# Refining an antibody Fv against a bacterial cupin domain

The starting design is an antibody Fv that sits against a bacterial cupin domain-containing protein, making much of its contact through heavy CDR-H3.

Target sequence: MDVKLKHLESIPAYRGPHAIEGIRFRPAGSALGVSAWGMNVLEIDAGCTHYPEHDHAGDGQEEVYVVLRGSARLRVGDHETELVEGDLVRVGPDTVRKILPGDRGVTVLALGGTPGKVFESSLG

Starting design: VH: QVQLVQSGGGLVQPGGSLRVSCAASGFNFDDSLIDWVRQAPGKGFEWVGRSRSKSNDFTTEYAASVRGRFTISRHTSEDLLYLELNTVKTEDTAVYFCARGGGEVIDSQMSPNPDTIWGQGTMVTVSS VL: DIQMTQSPSSVSASVGDRVIITCRASQGVFKVLAWYQQKPGRAPRLLIYDASKLESGVPSRFSGRGSGTEFTLTINSLQPEDFATYYCQQEWYSDYTFGGGTKVEIK

Folding the sequences together gives this model.
């Protein structure tokens, strides 16, 4: 049967060298077997400022962030936008962004794909 | 162009010290995690240690086999990474590689960036 | 302390053959597994990342699959330039570990 169900907290957090202190990265897309887009969950502890400022200019990927729990501020240049539980925000590939957790931290679902492209299969 | 160019190495006696270096060009050094990996003659690979990126305050990590004997230092103004081998043993004889892993795991992407780059390798021989 | 076990340790094959290399992890590593090709005297070359994704410039005759503890690298039509040693590497845990290698020899 091609139905996969996962509890968020049952998905192991990434523990490899790129893991960031104060952040749990849970590979939700991989755990569910999603092949058509990128999808992961980030848990950022309160007070953690280590989430990298970054863009997607190199790969052209747009990102949507959904606040599942807690709150955050999205920083773009000199602007900070408050995100609360239930907010969805799209950030374009060329926009440099940083997520800062609120006082109780934040849990974010991140979704990504490249505009105008089918998510690439590994078949040759 | 994006590359890692290694230098140093050579012959050292057991208990001695030496330094190998890894020069980065063509990419943002501060944003990159750099590993040291070694390959003994005719053998497979063993991870040695790393300097993590700015996102992790450039902290270092070491394999148990070298912890306390090897030191990794990052010289960001010169885009240089050093591996200092101290109190060396004959089992430290290997070709030492520096390698840049892919990008950080930060949003909808899980895997490291496929831009993995390896230096050309530097031979270290520990022999009396 | 994740042990990676590769099999076979070597294989002799003819041009055009299908070669399958297996990598087994002592604990689950999800899909965070890479395959490398190494020719004598050279640095390793990344072929496959995230268990199944082809690195840029790698011929499509290479493919990878698996998750958890069992992984395979397949060369669908062996070419003379594929003579090399192949290594798997887990990247799920920060103490990177590598398989012992598989030497592919052309008959």
């Amino acid at each position: 049967m091609d139905v996969k169900l996962k509890h968020l907290e049952s998905i192991p957090a990434y523990r490899g060298p790129h893991a960031i202190e104060g952040i749990r990265f849970r590979p939700a897309g991989s755990a569910l077997g999603v092949s058509a887009w990128g999808m992961n969950v980030l848990e950022i502890d309160a007070g953690c400022t280590h989430y990298p400022e970054h863009d997607h200019a190199g790969d052209g990927q747009e990102e949507v962030y959904v606040v599942l729990r807690g709150s955050a501020r999205l920083r773009v240049g000199d602007h900070e936008t408050e995100l609360v539980e239930g907010d969805l925000v799209r950030v374009g590939p060329d926009t440099v962004r940083k997520i800062l957790p609120g006082d109780r931290g934040v849990t974010v679902l991140a979704l990504g794909g490249t505009p105008g492209k089918v998510f690439e299969s590994s078949l040759g | 162009q994006v590359q890692l160019v290694q230098s140093g190495g050579g012959l050292v006696q057991p208990g001695g010290s030496l330094r190998v270096s890894c020069a980065a060009s063509g990419f943002n050094f501060d944003d990159s995690l750099i590993d040291w990996v070694r390959q003994a003659p005719g053998k497979g690979f063993e991870w040695v240690g790393r300097s993590r990126s700015k996102s992790n305050d450039f902290t270092t990590e070491y394999a148990a086999s070298v912890r306390g004997r090897f030191t990794i230092s990052r010289h960001t103004s010169e885009d240089l990474l050093y591996l200092e081998l101290n109190t060396v043993k004959t089992e430290d004889t290997a070709v030492y590689f520096c390698a840049r892993g892919g990008g950080e795991v930060i949003d909808s992407q899980m895997s490291p960036n496929p831009d993995t780059i390896w230096g050309q390798g530097t031979m270290v021989t520990v022999s009396s | 302390d994740i042990q990676m076990t590769q099999s076979p340790s070597s294989v002799s094959a003819s041009v055009g053959d299908r070669v399958i290399i297996t990598c087994r992890a002592s604990q689950g590593v999800f899909k965070v597994l890479a395959w490398y090709q190494q020719k004598p005297g050279r640095a390793p070359r990344l072929l496959i990342y995230d268990a199944s994704k082809l690195e840029s410039g790698v011929p499509s005759r290479f493919s990878g699959r698996g998750s958890g503890t069992e992984f395979t690298l397949t060369i669908n039509s062996l070419q003379p330039e594929d003579f090399a040693t192949y290594y798997c590497q887990q990247e799920w845990y920060s103490d990177y570990t590598f398989g012992g290698g598989t030497k592919v020899e052309i008959k």

All structures and effects on binding described here come from computational prediction, and none has been measured. Numbering runs sequentially along each chain. Binder residues are labelled heavy or light, and unlabelled residues belong to the target.

Heavy V105 to M110 lie against the target's strands and nearby loops, with heavy D107 and S108 hydrogen bonding to N40, H54, H56, Q61, E63 and Y65. The target loop from P12 to A19 meets light CDR-L3 and heavy L33, R50, R52 and N56. Each candidate is made from, and compared with, the baseline: the best design so far.

## Heavy N56V and light W92V

With heavy N56V in CDR-H2 and light W92V in CDR-L3, the candidate ranks far lower than the starting design. Heavy N56 hydrogen bonds to the backbone of A19, while light W92 covers P12, A13, Y14 and P27 and makes a backbone hydrogen bond with G16. Valine offers neither a polar side chain nor a broad ring. The candidate has no reliable predicted pose, and the two substitutions cannot be judged separately.

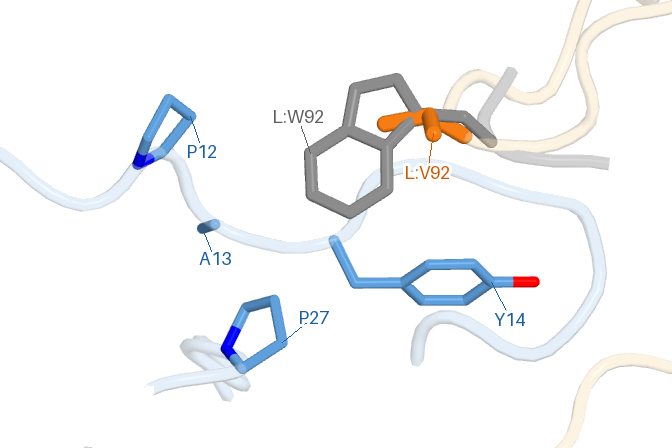
Light W92V beside target P12, A13, Y14 and P27, with the old side chain in gray, the new one in orange and target residues in blue. Here and below, any dashes link polar atoms that lie close in one sampled model; the text counts only contacts that most of the models share.

## Heavy I106T

Heavy I106T, in CDR-H3, leaves the ranking about level. Threonine keeps the backbone hydrogen bond to Y51 and the packing against Y51 and P52, but no longer reaches H54. A smaller, more polar branched residue seems tolerable in this setting, and the baseline stands.

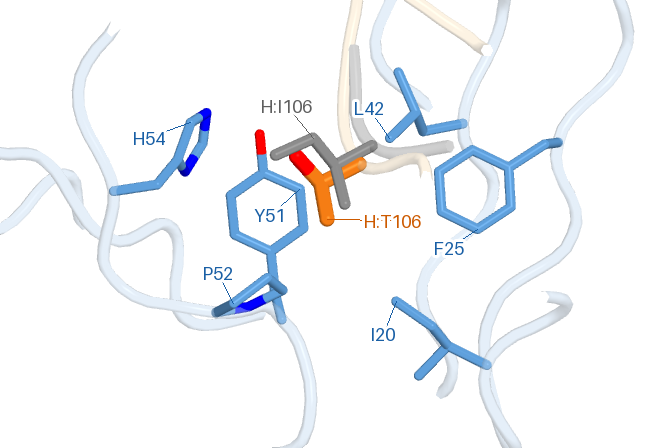
Heavy I106T with target Y51, P52 and H54 among the surrounding residues.

## Heavy D107S

Predicted affinity is essentially unchanged by heavy D107S. Aspartate hydrogen bonds to H54, H56 and Y65 but lies near the similarly charged E63. Serine keeps the H56 bond, gives up those to H54 and Y65, and bonds to E63 instead. Relief of repulsion may offset the losses. The baseline retains aspartate.

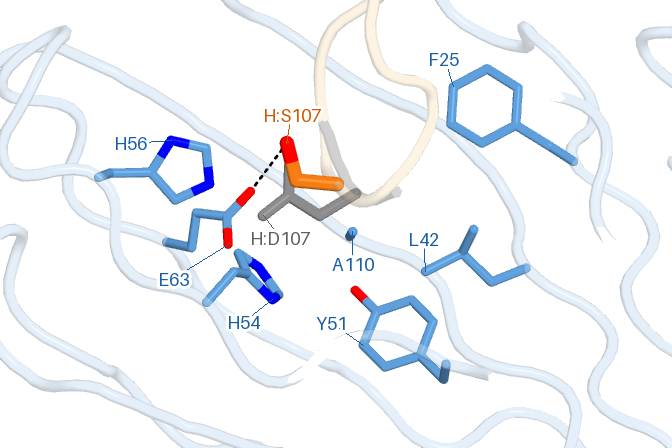
Heavy D107S near target H54, H56 and E63.

## Light E91D

Shortening a CDR-L3 side chain with light E91D yields a candidate that scores above the baseline. Glutamate only grazes Y14, G16 and P17, whereas aspartate packs against P17 and makes a backbone hydrogen bond to Y14. Heavy D107 also gains a hydrogen bond to Y51. The charge is the same, so a better fit against the loop is the likelier explanation. This becomes the baseline.

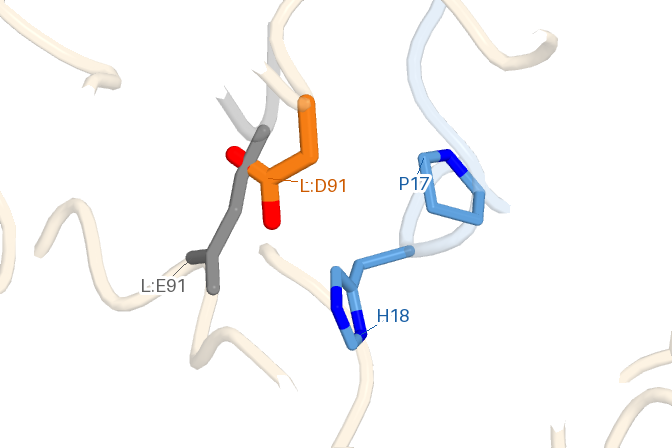
Light E91D beside target P17 and H18.

## Heavy Q109R

Predicted affinity rises with heavy Q109R in CDR-H3. Glutamine rests against Q61 in the baseline, while the longer arginine contacts S122 in the target's C-terminal tail. A positive charge may suit the neighbourhood of acidic D59, although this model shows no salt bridge. The substitution joins light E91D in the baseline.

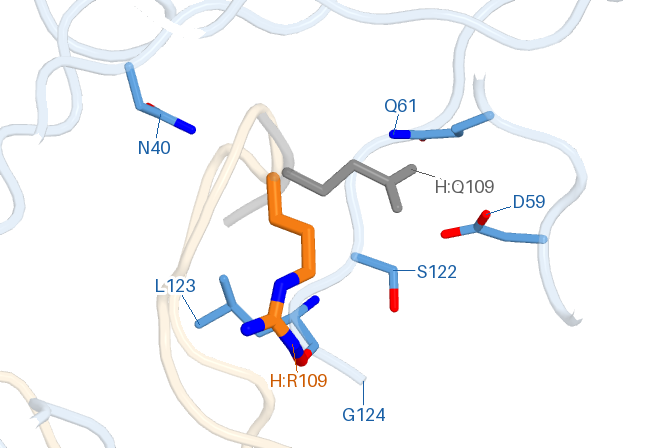
Heavy Q109R with target D59, Q61 and S122 nearby.

## Heavy R50K

The heavy R50K candidate, altered in CDR-H2, ranks lower. Both side chains are positive and both pack against P17, so the direct contacts do not explain the drop. Arginine's flat guanidinium group may support the local structure better, and it stays.

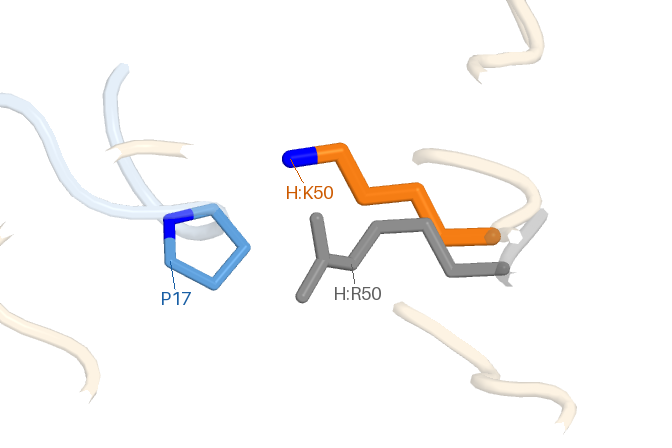
Heavy R50K against target P17.

## Heavy S108K and light Y96F

Combining heavy S108K with light Y96F makes predicted affinity fall sharply. Serine nestles against G38, A110 and L111 and hydrogen bonds to Q61 and E63. Lysine loses those bonds and shifts its packing to Q61 and G112, suggesting that it is too long for the recess. In CDR-L3, phenylalanine loses the tyrosine's steady contact with P17. Either change could be responsible, and neither is kept.

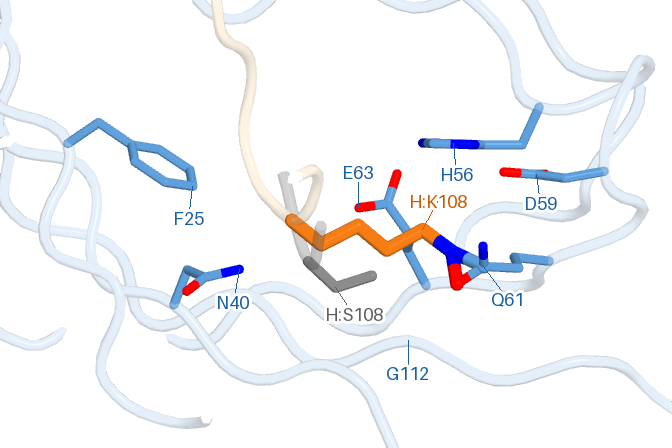
Heavy S108K among target N40, Q61, E63 and G112.

## Heavy I106L

Heavy I106L scores below the baseline, in which isoleucine now packs against L42 and Y51. Leucine trades L42 for P52 and H54 and adds a backbone hydrogen bond to Y51, but neighbouring heavy D107 loses its bonds to Y51, H54 and Y65. Moving the side chain's branch point may displace the loop. Isoleucine remains.

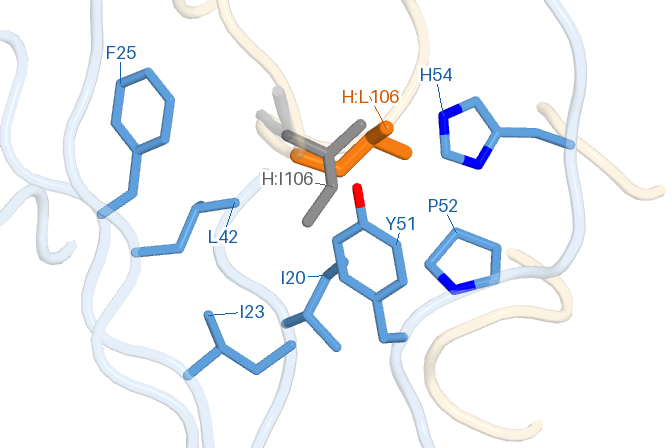
Heavy I106L near target L42, Y51, P52 and H54.

## Heavy S108N and light Y96W

Heavy S108N paired with light Y96W ranks far lower. Asparagine preserves most of serine's contacts, apart from the backbone hydrogen bond to E63, and tryptophan still touches P17. Heavy D107, however, loses its bonds to Y51 and Y65. Extra bulk at either site could be disturbing the fit, though the contacts only partly account for so large a drop. The baseline is unchanged.

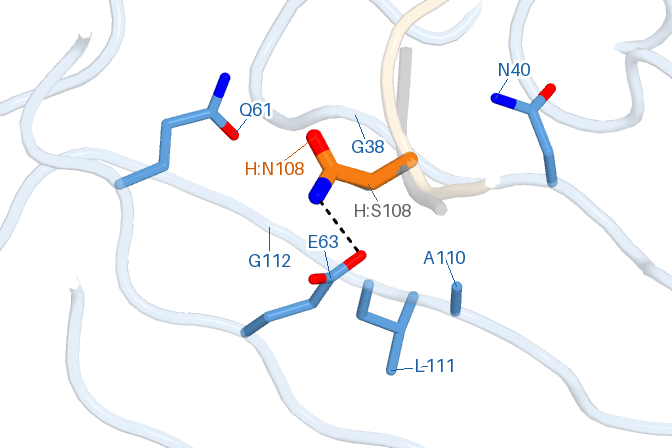
Heavy S108N surrounded by target G38, N40, Q61, E63, A110, L111 and G112.

## Heavy R50P

With heavy R50P, predicted affinity falls. Proline makes only glancing contact with P17, and heavy E104 and V105 lose interactions with H18. Since lysine also does worse, arginine's particular shape may matter beyond its length or charge. The baseline keeps it.

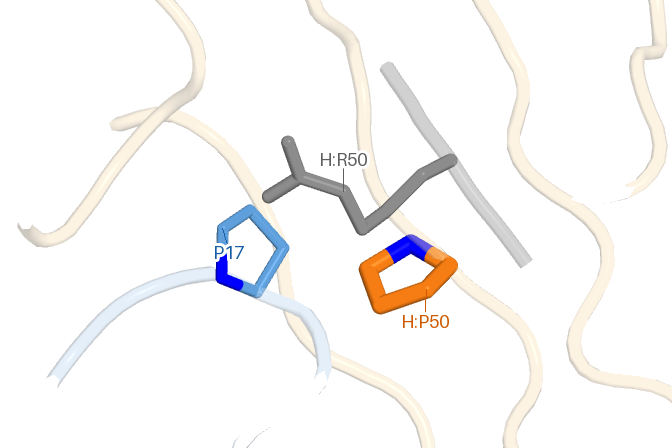
Heavy R50P beside target P17.

## Heavy I106F and R109Q

A candidate carrying heavy I106F and the reversion heavy R109Q scores below the baseline. Phenylalanine spreads over I20, Y51, P52 and H54 but leaves L42, and heavy D107 loses its bonds to Y51 and H54. Glutamine exchanges the S122 contact for Q61 and G112. Undoing an earlier gain could explain the result, so the ring's own effect is uncertain. Both substitutions are dropped.

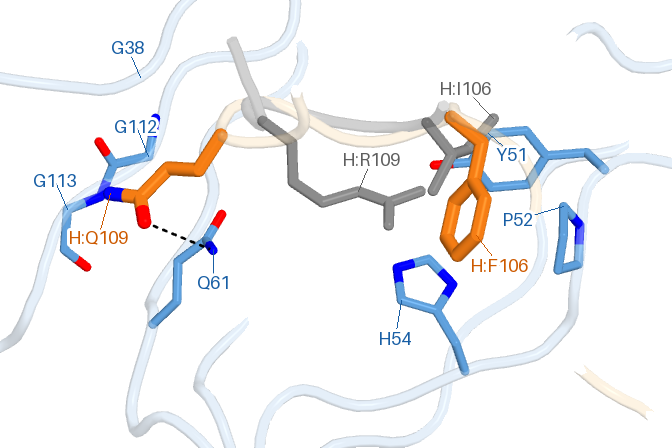
Heavy I106F and R109Q with target Y51, P52, H54, Q61 and G112.

## Light Y49W

The framework substitution light Y49W ranks about the same as the baseline. Tyrosine just brushes S121, whereas tryptophan lies against S121, S122 and L123. Light D91 meanwhile loses its backbone bond to Y14, which may cancel any benefit of the larger ring. Tyrosine is retained.

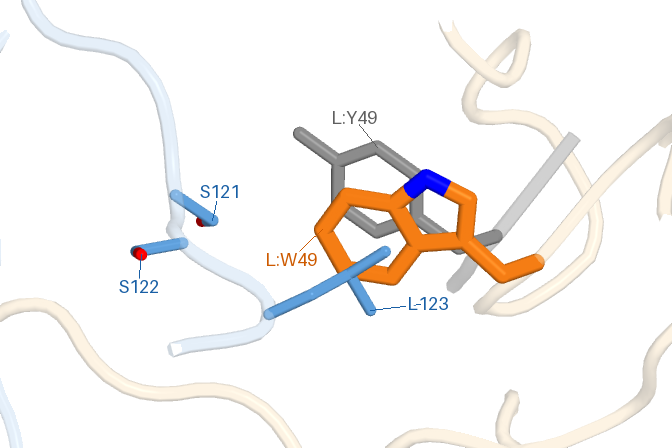
Light Y49W against target S121, S122 and L123.

## Light K31H

Light K31H, in CDR-L1, makes little difference to predicted affinity. Lysine hydrogen bonds to the backbone of S30, which the shorter histidine scarcely reaches. That bond appears to contribute little, and the baseline holds.

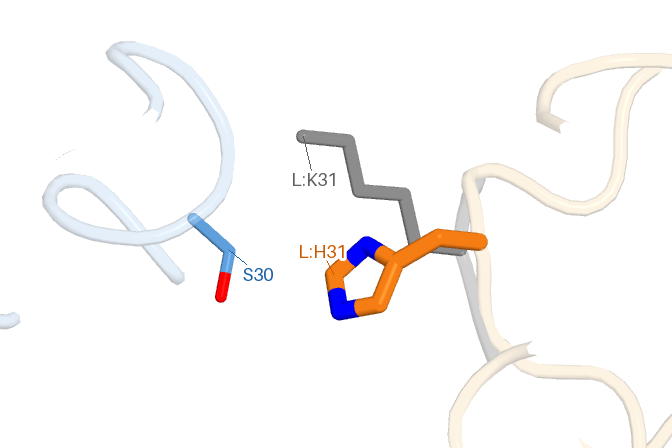
Light K31H beside target S30.

## Heavy I106T with light D91 and heavy R109 in place

Made on the present baseline, heavy I106T ranks lower. Threonine gives up packing against L42 and Y51 for contact with P52 and a backbone bond to Y51, and light D91 loses its bond to Y14. The same substitution is neutral in the starting design, where isoleucine does not pack against L42, so its cost seems to depend on how the loop is seated. It is not adopted.

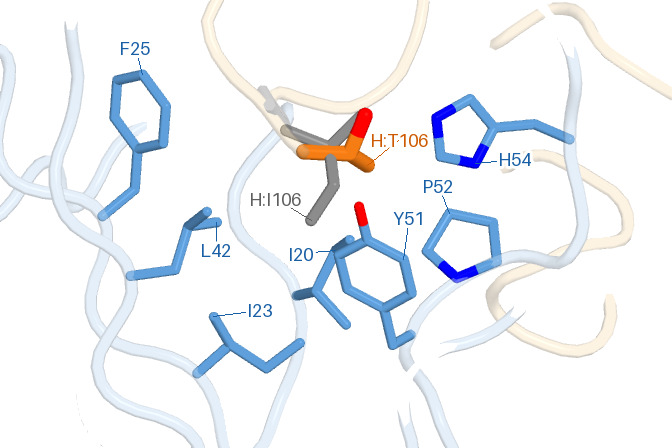
Heavy I106T near target L42, Y51 and P52.

## Heavy G101S and M110F

Together, heavy G101S and M110F in CDR-H3 score above the baseline. Serine hydrogen bonds to H18, which glycine hardly touches. Phenylalanine keeps methionine's backbone bond to S121, adds one with L123, and packs against Y14, F25, P27 and L123. A rigid ring plausibly suits this hydrophobic patch, though the gain cannot be assigned to either substitution alone. Both are carried forward.

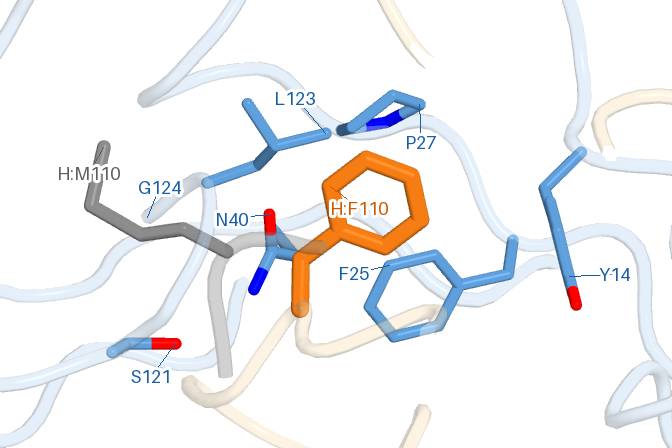
Heavy M110F among target Y14, F25, P27, S121 and L123.

## The resulting design

The best design combines light E91D with heavy G101S, Q109R and M110F, and it ranks far higher than the start.

Final design: VH: QVQLVQSGGGLVQPGGSLRVSCAASGFNFDDSLIDWVRQAPGKGFEWVGRSRSKSNDFTTEYAASVRGRFTISRHTSEDLLYLELNTVKTEDTAVYFCARSGGEVIDSRFSPNPDTIWGQGTMVTVSS VL: DIQMTQSPSSVSASVGDRVIITCRASQGVFKVLAWYQQKPGRAPRLLIYDASKLESGVPSRFSGRGSGTEFTLTINSLQPEDFATYYCQQDWYSDYTFGGGTKVEIK

Its interface is predicted with confidence. Heavy R109 now forms a salt bridge with D59, and the target's tail is held by heavy R109 to N113 along with light K31, Y49, D50 and K53.

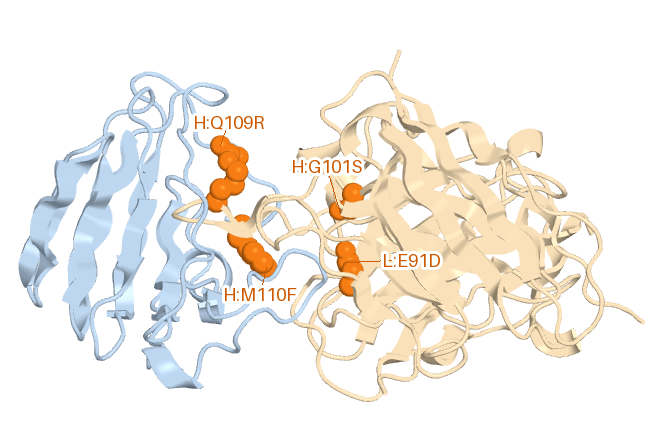
The whole final complex, with the target in pale blue, the binder in pale orange and side chains that differ from the start as orange spheres.

## What the target wants from a binder

The predictions favor a CDR-H3 that fits closely against the target's strands: isoleucine at heavy 106 beside Y51, a small polar residue at heavy 107 (aspartate or serine) facing H56, and arginine at heavy 109 near D59. Along the P12 to A19 loop, they favor arginine at heavy 50 and the shorter acid at light 91.

Other preferences rest on paired substitutions and are less certain. Serine at heavy 101 beside H18 scores well together with phenylalanine at heavy 110 against Y14, F25, P27 and L123. The models also support keeping heavy N56 with light W92, and the small heavy S108 with light Y96.

They discourage enlarging heavy S108 while altering light Y96, replacing heavy R50, and reshaping heavy I106 in ways that unsettle its polar neighbour. Extra contact alone, as with light Y49W, does not ensure a rise in predicted affinity.